# Tuning a minibinder against a LysR substrate-binding domain

The starting design is a helical minibinder of 75 residues, set against a LysR substrate-binding domain-containing protein from Pseudomonadota. Every structure and binding outcome here is a computational prediction, and none comes from an experiment.

Target sequence: MSRGPSASLSRALCRAAEGAGTQVEIVTADATDWTSATFVGARHHIRLIAPASVALDSWLALLPMADIVVPGHVVAEISLVRSQAASHLPVEIGLSALTLAA

Starting binder sequence: MSEVFAEFLARYRELRSGLAAGSEEVVKDPDVHPELVRQFGEVRDEGTRAEFVEFKAGLLELIYMHAELAKKLAQ

Computed backbone of the complex, before any changes:
């Protein structure tokens, strides 16, 4: 069984990237369930790669404030780190997200 | 200001005040999660874009304050 909504979030990210004019590949996607006395959700760590492009950089800049729809869940936070070892290599994106069960 | 966002702000102020005061009652209230999830959808669908951005910031603040206080109370 998948770890919370990790597969659904990954699919939503791929669709959002395509809508922004780029394509991403999910390298790893992992989620850890968390529960406090009041909140039920998951923390996600997703590694993505993509070709370098203006469309990619524009999308990544807006992504932390984007409305990413994951059925049955609320995406409360997205943060990311962009890195690229050389200009001819794929861009690597380390993405963290917090979701709440709806 | 939209009505759905005004309702959130009133609730946000109550919750933030209780969390800042160290209220165990607020931390353990089982209705907070489903209430905030419902308000997320309402503000997203019926509020302005600016209101939804502010809602998400307030929600994250509450989540972090809740988690921090829950850790302190568990010790």

The binder meets the target mainly through its third and fourth helices. On helix 3, Val32, His33 and Leu36 gather around the target's Phe39, while Val37 and Phe40 rest on its Val74. From helix 4, Ile63 reaches a hydrophobic patch formed by the target's Trp34, Phe39, Leu98 and Leu100.

Polar groups take part too. The binder's Arg44 and Phe52 lie against Asp67 in a target loop, its Lys56 hydrogen-bonds to the nearby target backbone, and its Tyr64 hydrogen-bonds to the target's Glu77.

Each candidate is compared with the working design, meaning the best sequence up to that point.

## F52H

The binder with F52H is predicted to bind less avidly than the starting design. Phe52, on helix 4, lies against the target's Asp67. Histidine offers a smaller, more polar ring that may pack less well, but this candidate has no reliable binding pose in which to check that. Phe52 stays.

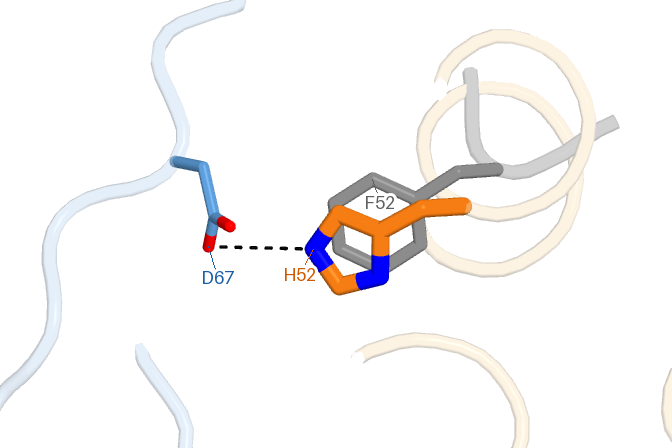
F52H beside the target's Asp67, with the old side chain in gray, the new one in orange and the target in blue. Only one of the repeated predictions is pictured each time, with dashes for its possible hydrogen bonds; a bond that most other predictions lack is treated as absent in the text.

## H33Q

In silico, the H33Q variant's affinity improves over the working design. Like the histidine it replaces on helix 3, Gln33 touches the target's Phe39 and hydrogen-bonds to the backbone of its Val40 and Ala101. Elsewhere, the binder's Leu36 leaves Phe39, and its His66 loses a hydrogen bond to the target's Ser36.

The contacts alone do not explain the gain, though a flexible amide may meet the backbone at better angles than a rigid ring. H33Q is carried forward.

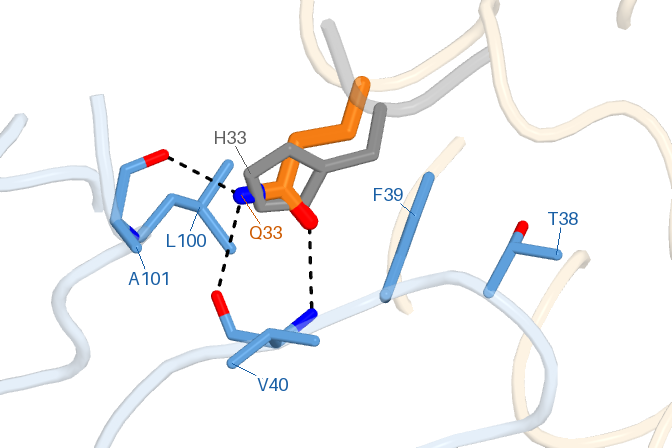
H33Q with the target's Thr38, Phe39, Val40, Leu100 and Ala101.

## F40H

The modelled interaction suffers badly with F40H. Phe40, on helix 3, covers the target's Val74, and with histidine there the binder cannot be placed with confidence. Losing hydrophobic surface may be more than this particular sequence can absorb, and the mutation is set aside.

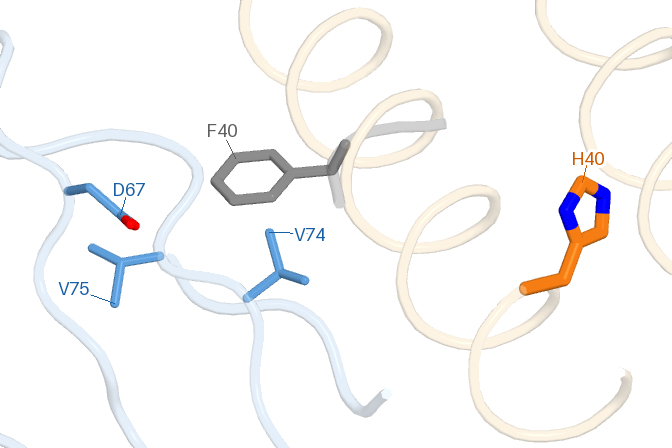
F40H laid onto the earlier design's pose, near the target's Asp67, Val74 and Val75.

## V37F

With V37F, the binder is expected to hold the target less tightly than the working design does. Val37, on helix 3, touches the target's Val74 and Ala102. Phenylalanine keeps these and reaches Phe39 and Leu100 as well. The binder's Tyr64 also gains a hydrogen bond to the target's Arg43, and its Ala67 meets the target's Trp34.

However, the binder's Val27 and Asp29 lose their backbone hydrogen bonds to the target's Thr38, and its Val32 comes off Phe39. The bulky ring seems to shift the binder away from useful contacts, so Val37 stays.

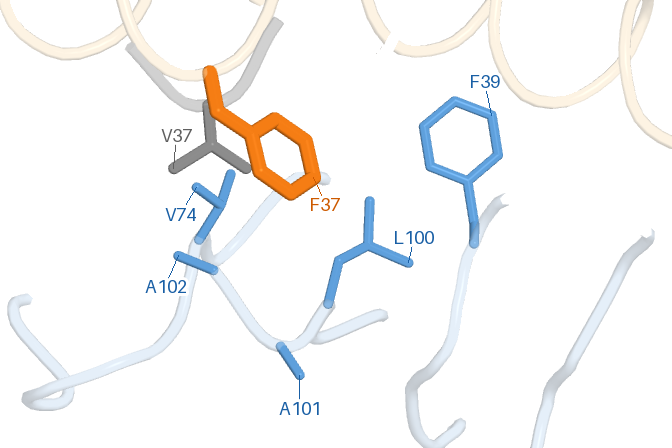
V37F among the target's Phe39, Val74, Leu100 and Ala102.

## R44K

Computed affinity falls steeply with R44K. Arg44, on helix 3, lies against the target's Asp67. Lysine keeps the positive charge, yet no dependable pose emerges, which suggests that arginine's reach or its broad guanidinium group matters beyond charge alone. The mutation is dropped.

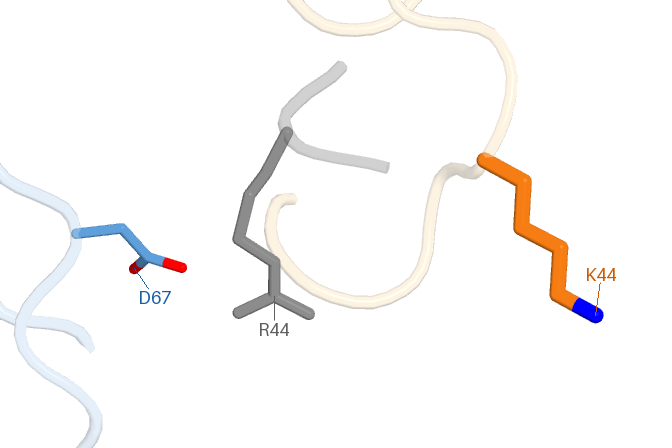
R44K and the target's Asp67, with the variant overlaid on the earlier design's pose.

## R44H

The predicted interaction suffers heavily with R44H. Histidine is shorter than arginine and mostly neutral, so it is probably a poor partner for the target's Asp67, although the uncertain pose leaves no contacts to inspect. The working design keeps Arg44.

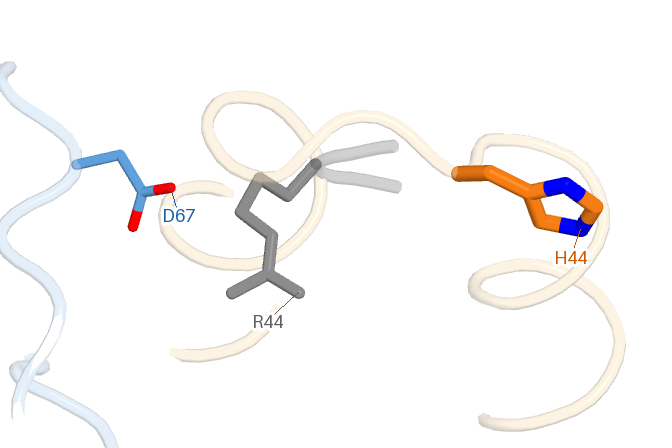
R44H superimposed on the earlier design's pose, beside the target's Asp67.

## H66N

The H66N candidate is predicted to bind less avidly than the working design. Asn66, on helix 4, still touches the target's Phe39, as histidine does. The binder's Leu36, Leu59 and Ala70 pick up contacts with the target's Phe39, Leu100 and Ala37, respectively.

In exchange, the binder's Val27 loses its backbone hydrogen bond to the target's Thr38, and its Val32 leaves Phe39. The same losses accompany V37F, hinting that this corner is worth more than extra packing elsewhere. His66 remains.

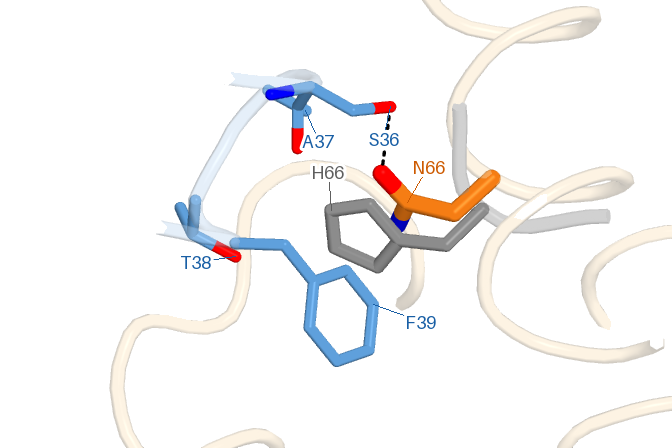
H66N alongside the target's Ser36, Ala37, Thr38 and Phe39.

## L59K

In silico, affinity declines sharply with L59K. Leu59, on helix 4, only grazes the target's Ala76, yet the lysine variant finds no convincing placement. A charge here may be hard to keep solvated, or leucine may support the binder's own fold. Leu59 is retained.

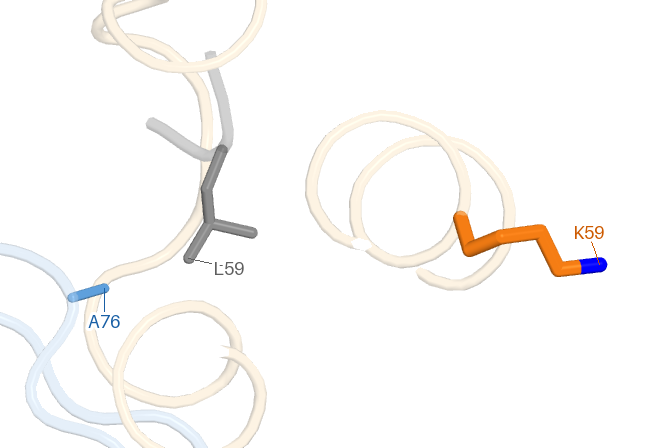
L59K near the target's Ala76, shown in the earlier design's pose.

## Q33F

Q33F deals a large blow to the predicted interaction, and leaves the pose in doubt. The binder's Gln33 hydrogen-bonds to the backbone of the target's Val40 and Ala101, as histidine does in the starting design. A phenylalanine side chain cannot do this, so the position probably needs a polar group. Gln33 stays.

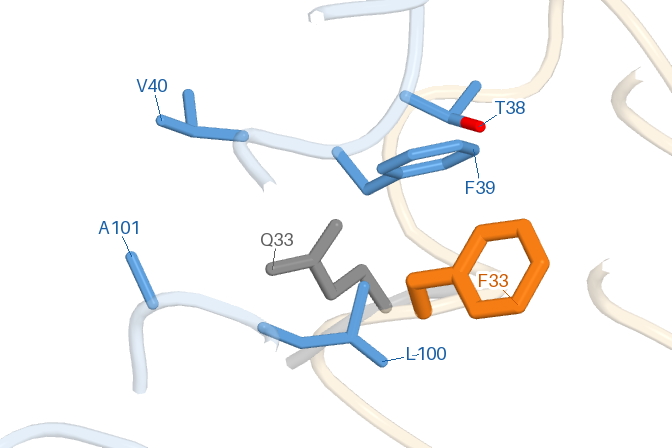
Q33F with the target's Phe39, Val40, Leu100 and Ala101.

## D45A

The binder with D45A is expected to bind far more avidly than the working design. Neither aspartate nor alanine at this helix 3 position makes a lasting contact with the target, so the contacts offer no explanation.

Alanine favors helices much more than aspartate does and may steady this one. Removing a negative charge might also free the neighboring Arg44 to engage the target's Asp67. D45A joins H33Q in the working design.

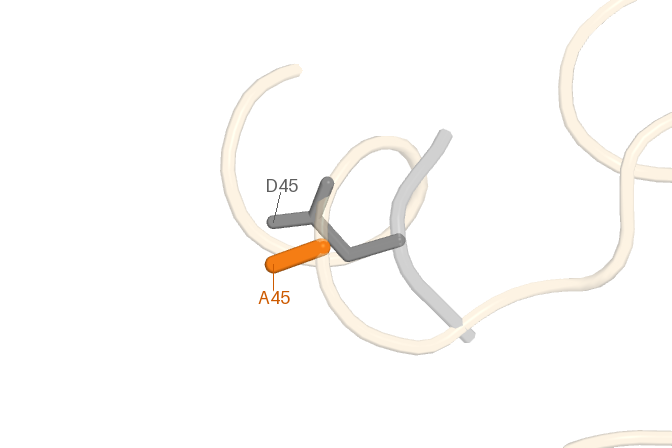
D45A on the binder, with no target residue close enough to be drawn.

## K56R

The computed affinity of the K56R variant is on par with the working design. Lys56, on helix 4, hydrogen-bonds to the backbone of the target's Ala66. Arginine keeps that bond and also reaches the backbone of the target's Pro64. Either long, positive side chain appears to serve, and with no clear gain, lysine stays.

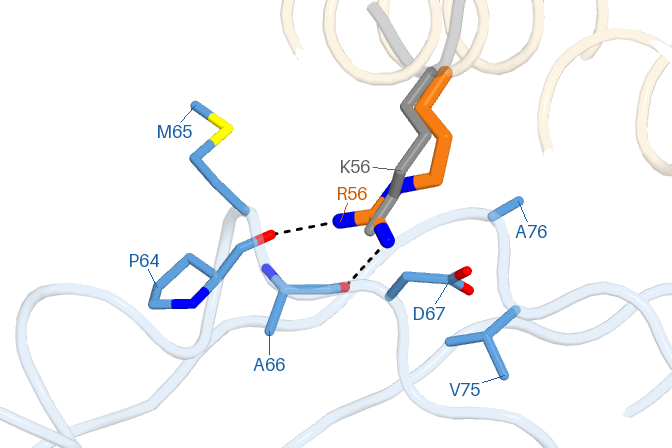
K56R beside the target's Pro64, Met65, Ala66 and Asp67.

## K56W

The modelled interaction suffers greatly with K56W. Tryptophan spreads over the target's Met65, Ala66 and Asp67, and trades lysine's hydrogen bond to the Ala66 backbone for one to the target's Ala76 backbone. The binder's Leu60 also meets Ala76.

The added packing apparently cannot make up for putting a bulky, neutral ring in place of a flexible, charged chain. The mutation is discarded.

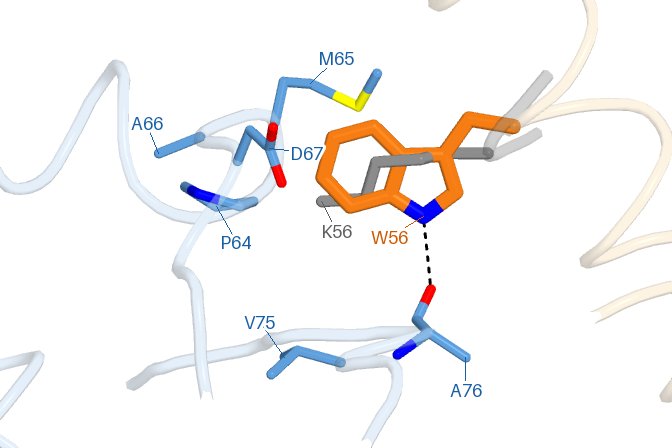
K56W with the target's Met65, Ala66, Asp67 and Ala76.

## V37L

V37L is predicted to loosen binding relative to the working design. Leucine keeps valine's contacts with the target's Val74 and Ala102 and adds Leu100, so no lost contact accounts for the result. Since phenylalanine also fares worse, the site probably suits a compact side chain. Val37 is kept.

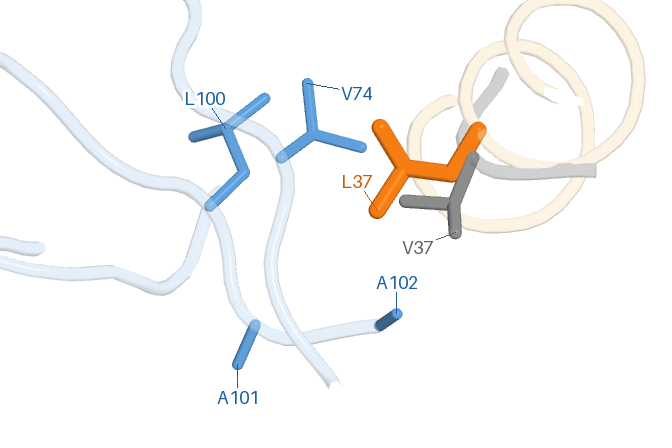
V37L among the target's Val74, Leu100, Ala101 and Ala102.

## I63H

Computed affinity drops far below the working design with I63H. The binder's Ile63 nestles against the target's Trp34, Phe39, Leu98 and Leu100, whereas the histidine variant has no trustworthy pose. A polar ring is likely a poor match for such greasy surroundings, and isoleucine stays.

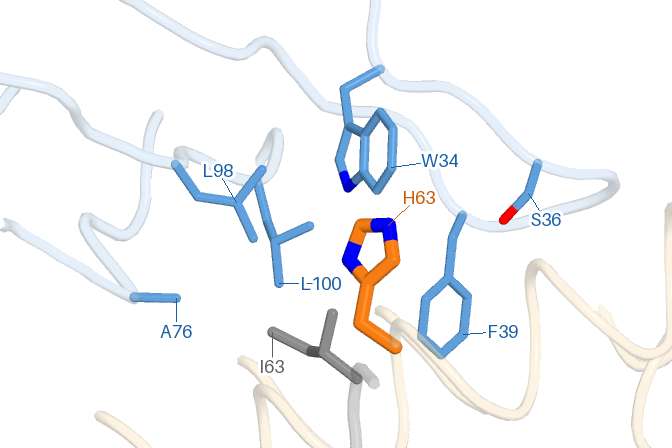
I63H placed on the earlier design's pose, with the target's Trp34, Phe39, Leu98 and Leu100.

## H66L

The predicted interaction is much weaker with H66L. The binder's His66 leans on the target's Phe39, but leucine keeps no stable hold on the target. New hydrogen bonds from the binder's Lys56 to the target's Met65 backbone, and from its Tyr64 to the target's Arg43, do not compensate.

Taken with H66N, this suggests that the site prefers histidine's combination of a flat ring and polarity. His66 is retained.

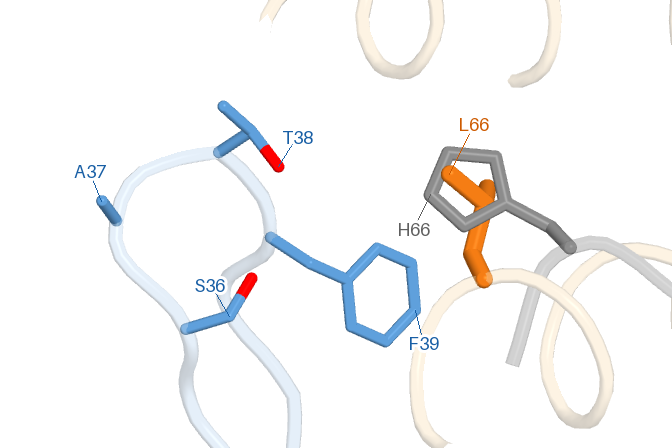
H66L next to the target's Ser36, Ala37, Thr38 and Phe39.

## V32M

The V32M candidate is expected to bind about as avidly as the working design. Methionine touches the target's Phe39 from helix 3 just as valine does, and its extra length finds no new partner. Either hydrophobic residue seems adequate, so Val32 stays.

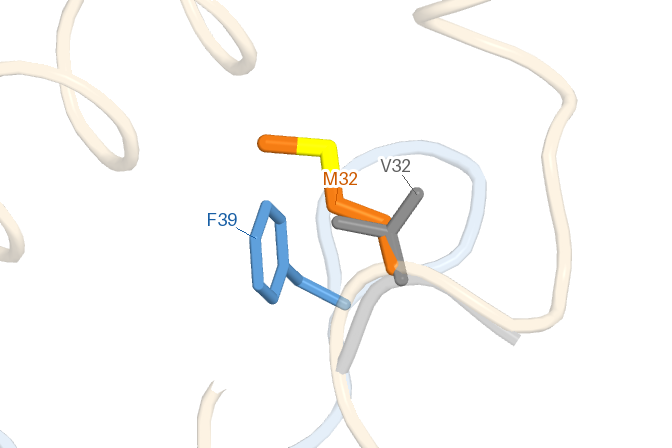
V32M beside the target's Phe39.

## F40H on the H33Q+D45A design

In silico, F40H now improves affinity over the working design. His40 keeps phenylalanine's contact with the target's Val74. Meanwhile, the binder's Lys56 settles against the target's Met65, and its hydrogen bond moves from the backbone of the target's Ala66 to that of Val75.

The only difference from the earlier F40H candidate, which fares so poorly, is D45A. Perhaps a steadier helix 3 lets the binder accommodate the smaller, more polar ring. Whatever the cause, a mutation's predicted effect can reverse when a nearby residue changes. F40H is carried forward.

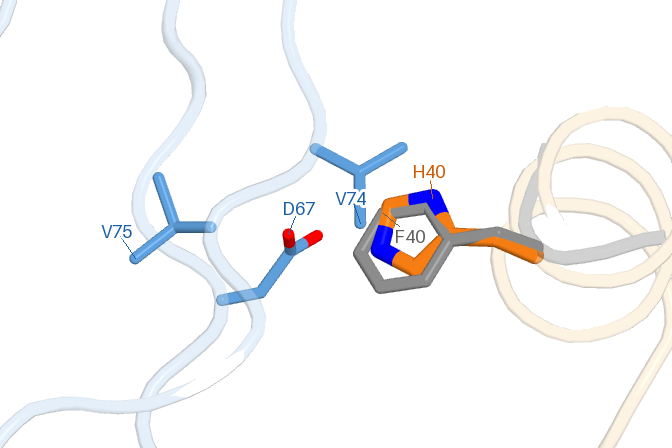
F40H with the target's Asp67, Val74 and Val75.

## The final design: H33Q+F40H+D45A

The best design in the series carries H33Q+F40H+D45A. It is predicted to bind far better than the start, with a confidently modelled interface in which the binder's Arg44 forms a salt bridge with the target's Asp67.

Final binder sequence: MSEVFAEFLARYRELRSGLAAGSEEVVKDPDVQPELVRQHGEVRAEGTRAEFVEFKAGLLELIYMHAELAKKLAQ

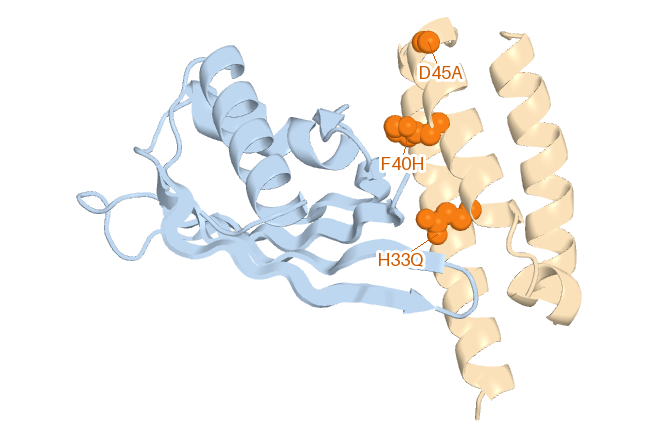
The final complex, with the target in pale blue, the binder in pale orange and the side chains changed by H33Q+F40H+D45A as orange spheres.

## What this target wants from a binder

The predictions favor well-fitted hydrophobic side chains over the target's strands. That means isoleucine at binder position 63 against the target's Trp34, Phe39 and Leu100, a compact valine at 37 against its Val74, and leucine at 59 beside its Ala76. Around the target's Phe39, binder position 32 accepts valine or methionine, while 66 does best with histidine.

The favored polar partners are glutamine at binder position 33 for the target backbone at Val40 and Ala101, arginine at 44 for the target's Asp67, and lysine or arginine at 56 for nearby backbone groups. Alanine is preferred to aspartate at binder position 45, despite making no steady contact, and histidine at 40 helps only in the design that has this alanine.

The changes to avoid, according to the predictions, are extra bulk at binder position 37, tryptophan at 56, polar or charged replacements at 59 and 63, nonpolar ones at 33 and 66, histidine in place of Phe52, and even a conservative swap of Arg44. Added contacts alone are a poor guide, especially when they come at the cost of the binder's hold around the target's Thr38 and Phe39.